Reading a nanobody interface with a DUF4198 protein

A lone arginine carries the only charged side chain in a site otherwise made of small, greasy or neutral polar residues. The site belongs to our target, a DUF4198 domain-containing protein from Prosthecobacter, and the binder is a nanobody. All structures and binding outcomes here are computed predictions, and none has been measured.

Target sequence: MSAPVQLYPHKSGDLWAGLSSVAIRVDGVPLDLTGAVVQMQFKRFPTDAVAALPLTSAGETPGILIAEDATEGTFSVTPRVVGLLPGRYFWDIQVTREGQPVTYAAGTWQITLDVTK

Starting nanobody: QVQLVESGGGLVQAGGSLRLSCAASGRTSSPYPMGWFRQAQGKEREFVATIDRDKIILYYTNSVKGRFTISRDDATNTVYLQMNSLKPEDTAIYYCAAFARDYLILDPSPSDADYWGQGTQVTVSS

The two are predicted to dock like this:
């Protein structure tokens, strides 16, 4: 079961502070993220093959950081300048554990036009 | 209409713990995403923690992560904030908030909340 979630609207080209602490629970129990890969992909259309903004906990310089105690089901998203064109983007939070991907949250993110140039 | 009543505030020494409660009442039967905000002397009200209606996704501001836990009990329509490892900078009036919608906003602002409690004072002494 995934939760419907939205991000606070963001102005295109502004620094996004990321997400400080997202926790996932299943039936009240923290999701054990030990050895997991957390992914968030932002797409103009849900069926797009390539995300306009892909985020992952994998790799050398990950954009998603799993908390030091991975058993608490918690992760953060690092800050970045978000250069996405204005519009509504679809996104989700998918966690892969032992090769099994599960989506825990899905929603939209409104990127607004920067009034000041 | 939804009414929110916070309780559980008080004076505590640094390193201590408190549990805040927020009892929700009203004629609407729809569960809402819920959250906690706080306001320190001379500062604007700031986001602390939020939880979705189904308790799957929780979100915390950076300064409280790892120390605070939001939870809810649907049987009693009560939202909790367990505050551990309290610091003097956690001193503030803590407000419960409800968001009259079926989705969670991550990192919400005070203007996103539709209902507020009266607040409960938390004071952390060093």

Numbering runs sequentially along each chain, without an antibody scheme. The binder's CDR2 and neighbouring framework form backbone hydrogen bonds along the target from S20 to that arginine, R25, while CDR3 pairs with the backbone of target P4 and Q6. Each candidate makes its swaps in the best design so far.

What happens when CDR2 takes both D52N and Y59P?

Result: Predicted affinity falls sharply, and no reliable pose emerges. Binder D52 only grazes target A3, but Y59 rests against target L19, S21 and V22 and hydrogen-bonds to S20. Proline lacks that reach and suits strands poorly, though either swap could be responsible.

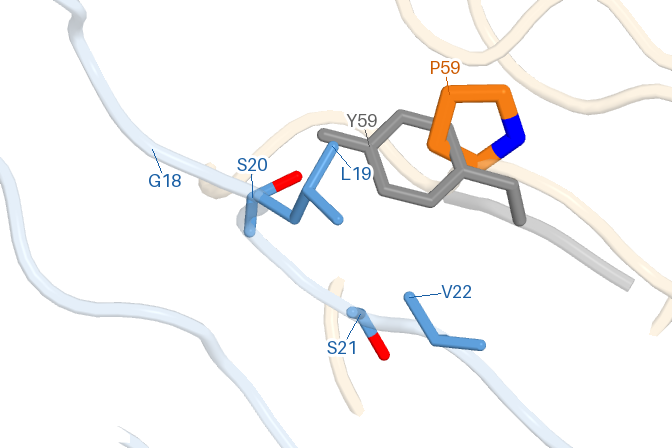
Y59P is overlaid on the earlier pose near target L19 to V22, with the old side chain gray, the new one orange and target residues blue. In every panel, a dashed line is a polar contact in that particular model; a bond that most other predictions lack is treated as absent in the text.

How about L58Y in CDR2 with I105W in CDR3?

Result: This candidate is predicted to bind more tightly, and both swaps are carried forward. Binder Y58 keeps leucine's backbone bond to target A23 and its contact with R25, and now also lies against A23. Binder W105 covers target Q6, L7 and Y8, where isoleucine reaches only Y8. Broader rings plausibly bury more surface, but neither swap can claim the gain alone.

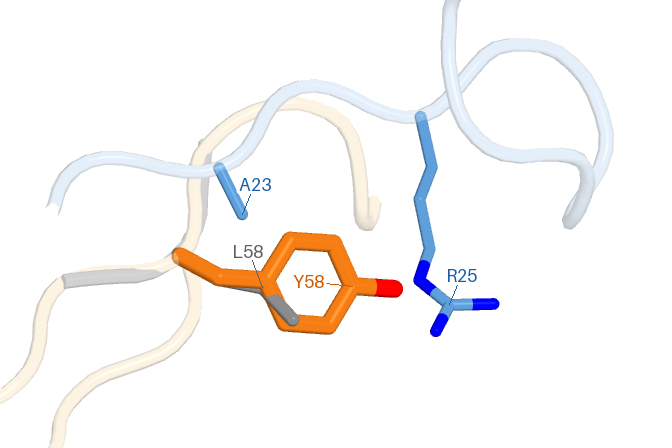
L58Y is shown beside target A23 and R25.

Suppose CDR2 trades a charge for a hydrophobic group, with D52I?

Result: The swap is predicted to be very harmful. In the best design so far, binder D52 sits against target A3, whereas the variant cannot be placed with confidence. Aspartate may help shape the loop in a way that isoleucine cannot.

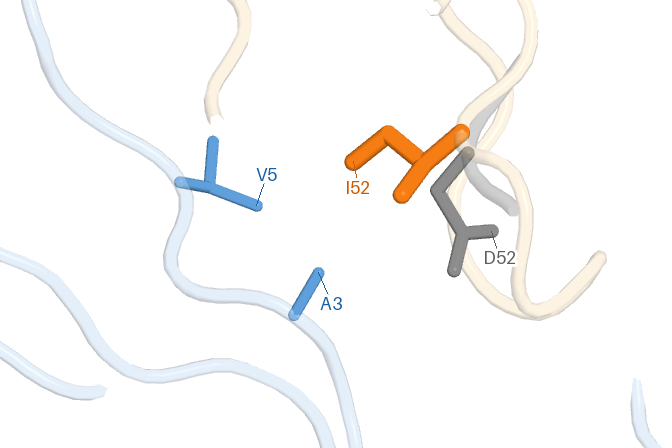
D52I appears with target A3 and V5.

What does D102Y do in CDR3?

Result: Binding is predicted to be much weaker. Old and new side chains alike merely brush target P4, so the contacts do not explain the loss.

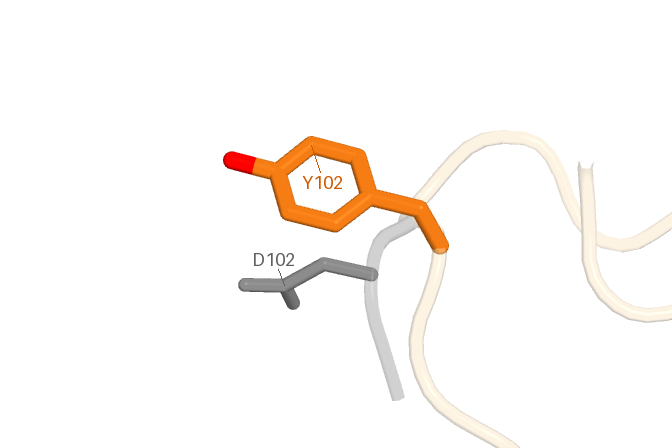
D102Y is shown with no target residue near enough to draw.

And its neighbour, with Y103V?

Result: Predicted affinity drops steeply. Tyrosine lies against target P4 and Q6, while valine keeps only Q6. Binder I56 also loses contact with target Y104, and binder W105 with target Y8, suggesting that the ring helps seat the wider interface.

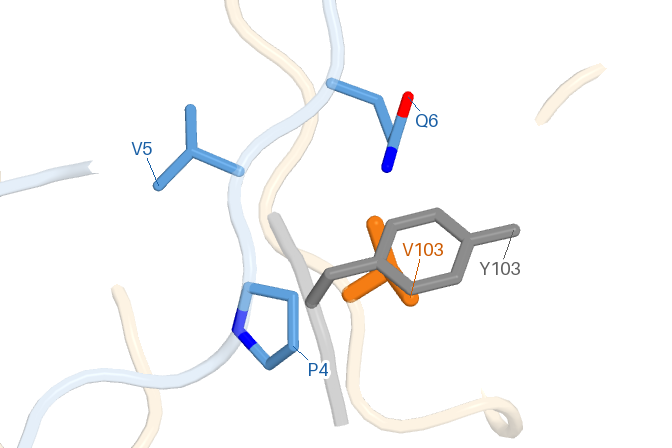
Y103V is seen with target P4, V5 and Q6.

How does K55L in CDR2 fare?

Result: It is predicted to bind far more weakly, with no dependable pose. Binder K55 scarcely reaches target R25. Removing a positive charge near arginine might seem attractive, and this faint contact leaves the penalty unexplained.

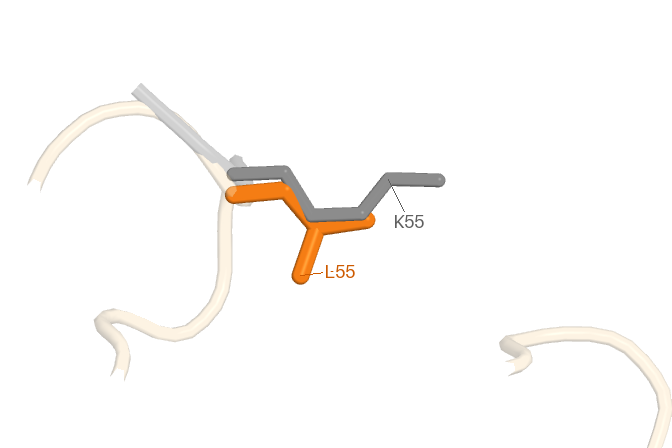
K55L is shown without target residues, as none lies close enough.

What follows from I57E, in the same loop?

Result: Predicted affinity falls a long way. Binder I57 nestles among target A3, Y104 and A105, and the glutamate variant has no convincing placement. Burying a charge in such a nonpolar spot is probably costly.

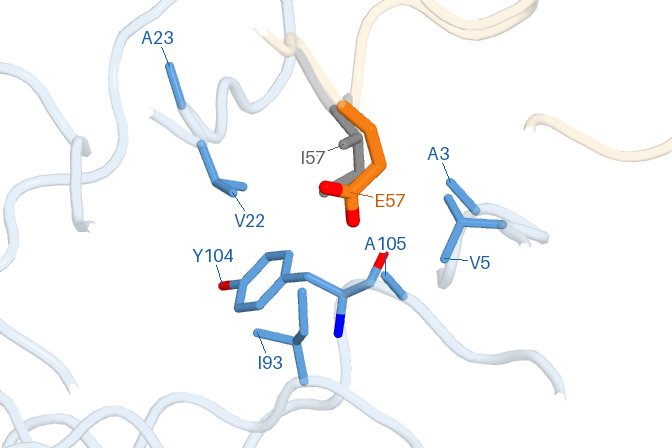
I57E is overlaid on the earlier pose among target residues including A3, V22, Y104 and A105.

What if Y59G removes a CDR2 side chain altogether?

Result: The change is predicted to be severely harmful, and the pose becomes uncertain. Glycine cannot replace tyrosine's cover of target L19, S21 and V22 or its hydrogen bonds to S20. This single swap points to Y59 as an anchor.

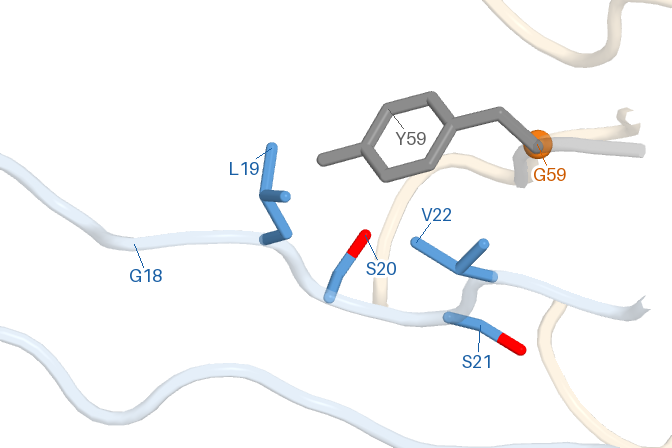
Y59G is laid onto the earlier pose beside target G18 to V22.

Where does pairing D52N with Y59F lead?

Result: Much weaker binding is predicted. Binder F59 still meets target L19, S21 and V22, but without the hydroxyl it loses the bonds to S20, and binder N52 only skims target A3. Contacts of binder I56 with target Y104 and binder Y60 with target S21 also disappear. The hydroxyl probably matters, although D52N may share the blame.

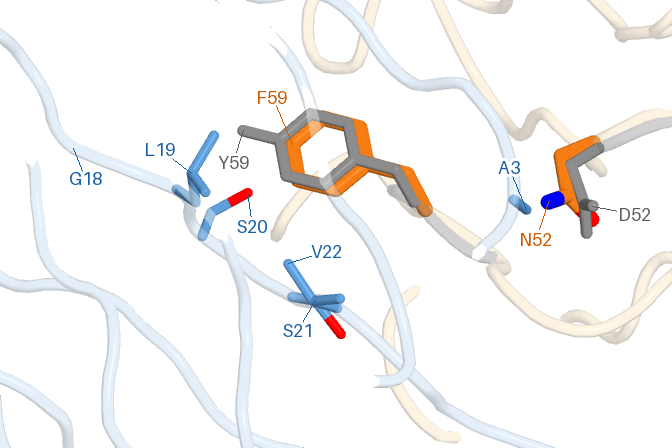
Y59F and D52N appear with target A3 and G18 to V22.

What should we expect from Y58W in CDR2 and L106G in CDR3?

Result: Predicted affinity plunges, leaving no trustworthy pose. Binder Y58 lies against target A23 and R25, while L106 tucks among target V5, L7, L19 and W91. Glycine would leave that hydrophobic patch unfilled, but its effect cannot be separated from the larger ring at 58.

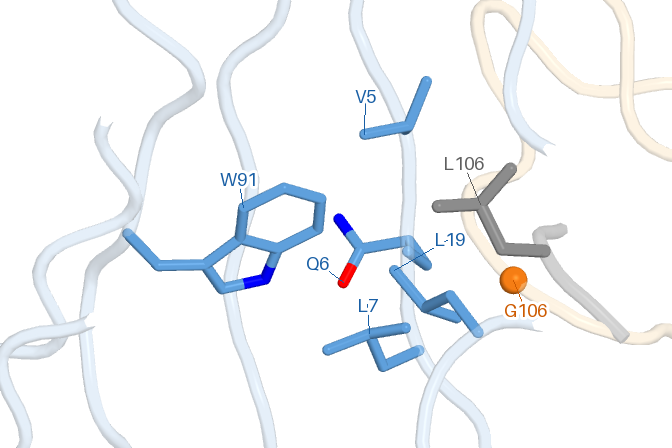
L106G is overlaid on the earlier pose near target V5, L7, L19 and W91.

Back in CDR3, what does D102I bring?

Result: This swap is predicted to be strongly harmful. A glancing contact with target P4 gives way to one with Q6. Elsewhere, binder I56 and Y60 lose their packing with target Y104 and S21 respectively, and binder K65 loses its bond to the backbone of target S20. Since tyrosine also fares badly here, aspartate may support the loop or favor its exposure to water.

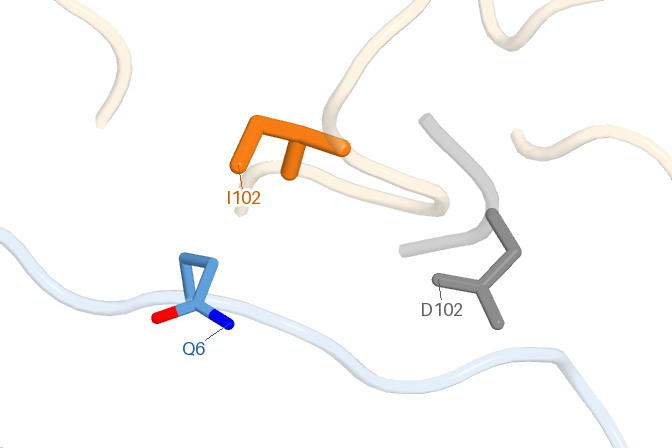
D102I is shown by target Q6, with the old binder laid onto the new pose.

How do Y103L and L106P work together in CDR3?

Result: The pair is predicted to bind much more weakly, and its placement is unresolved. Leucine replaces the ring that spans target P4 and Q6. Binder L106 shares a backbone hydrogen bond with target Q6, and proline, lacking an amide hydrogen, could disrupt that pairing. Both may contribute.

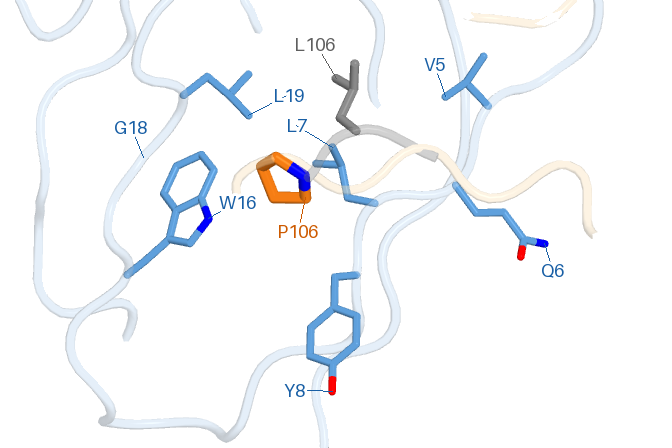
L106P appears with target residues including V5, Q6, L7 and L19.

What about Y59L in CDR2 alongside D102I in CDR3?

Result: Predicted affinity falls heavily, without a credible pose. Leucine cannot make tyrosine's side-chain bonds to target S20. However, D102I is already predicted to be harmful alone, so we learn little about leucine itself.

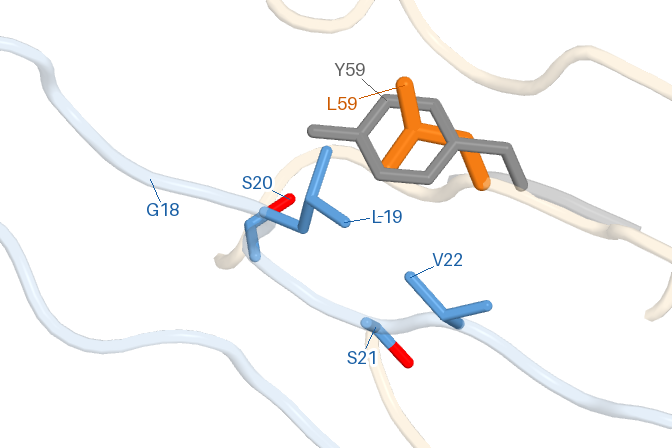
Y59L is shown against target G18 to V22.

And two polar replacements, Y59T and Y103D?

Result: Together they are predicted to be very harmful. Binder T59 retains only a faint touch on target S21, D103 keeps target Q6 but loses P4, and I56 parts from target Y104. Both shorter side chains seem unable to span the surfaces that tyrosine covers.

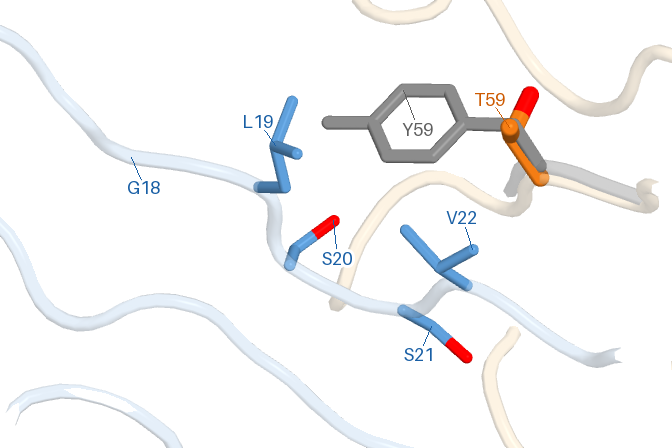
Y59T is seen beside target G18 to V22.

What comes of beta-branched residues in both loops, Y58T and L104I?

Result: The candidate is predicted to bind far more weakly, and no pose is secure. Binder Y58 pairs through its backbone with target A23, and L104 does so with target P4 and Q6. Branching might disturb this close fit, but such residues usually suit strands, so the cause remains unclear.

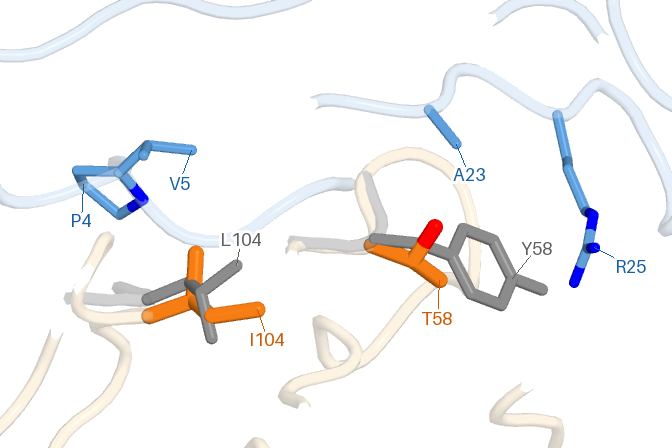
Y58T and L104I appear with target P4, V5, A23 and R25.

What if Y58F removes just a hydroxyl from CDR2?

Result: Predicted affinity drops sharply. Phenylalanine preserves the backbone bond to target A23 and the packing against A23 and R25, so the contacts offer no explanation.

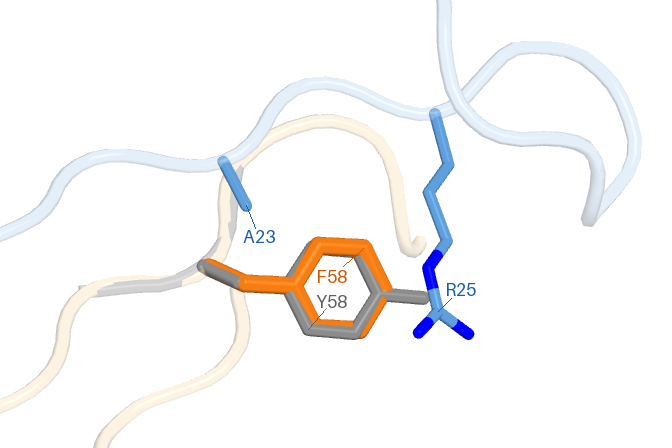
Y58F is shown beside target A23 and R25.

What if Y58A removes the ring as well?

Result: Predicted affinity rises, and this becomes the best design so far. Alanine gives up the packing against target A23 and R25 but keeps the backbone bond to A23. Target R25 now hydrogen-bonds to binder Y60 and the backbone of binder I70, both in the framework. The small side chain may leave arginine room to reach these partners.

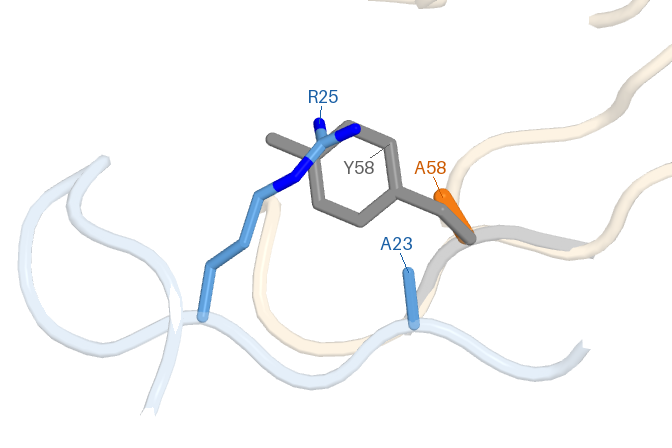
Y58A is shown beside target A23 and R25.

How does CDR2 respond to I56F?

Result: Much weaker binding is predicted, with no reliable pose. Binder I56 fits against target M1, S2, A3 and Y104 while its backbone pairs with R25. A rigid ring may be too bulky to preserve that arrangement.

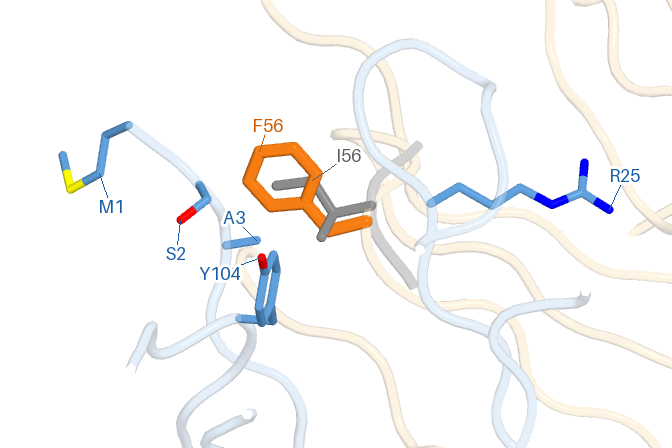
I56F appears among target M1, S2, A3, R25 and Y104.

The best design overall carries L58A and I105W relative to the start, and it is predicted to bind far more tightly than the starting nanobody, with a confidently modelled interface.

Final sequence: QVQLVESGGGLVQAGGSLRLSCAASGRTSSPYPMGWFRQAQGKEREFVATIDRDKIIAYYTNSVKGRFTISRDDATNTVYLQMNSLKPEDTAIYYCAAFARDYLWLDPSPSDADYWGQGTQVTVSS

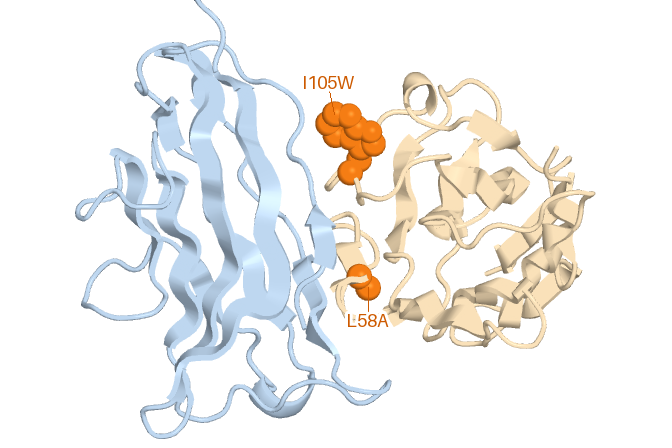
The whole final complex shows the target in pale blue and the binder in pale orange, with the side chains changed by L58A and I105W as orange spheres.

So what does this target want from a binder? The predictions favor backbone pairing along two stretches: binder I56, A58 and Y60 with target R25, A23 and S21, and binder L104 and L106 with the target from P4 to Q6. Around these bonds they favor aliphatic side chains at binder 56 and 57, and probably 106, which is changed only alongside other swaps. Tyrosine suits binder 59, offering both a ring and hydrogen bonds to target S20, and binder 103, where it spans target P4 and Q6. Tryptophan at binder 105 broadens the contact, though its benefit is never isolated.

At binder 58 the predictions prefer alanine, apparently because it lets target R25 reach the framework. They argue against a charge at binder 57, a ring at 56, shortening the tyrosines at 59 and 103, and hydrophobic replacements for D52, K55 or D102, even though these charged residues make little contact with the target.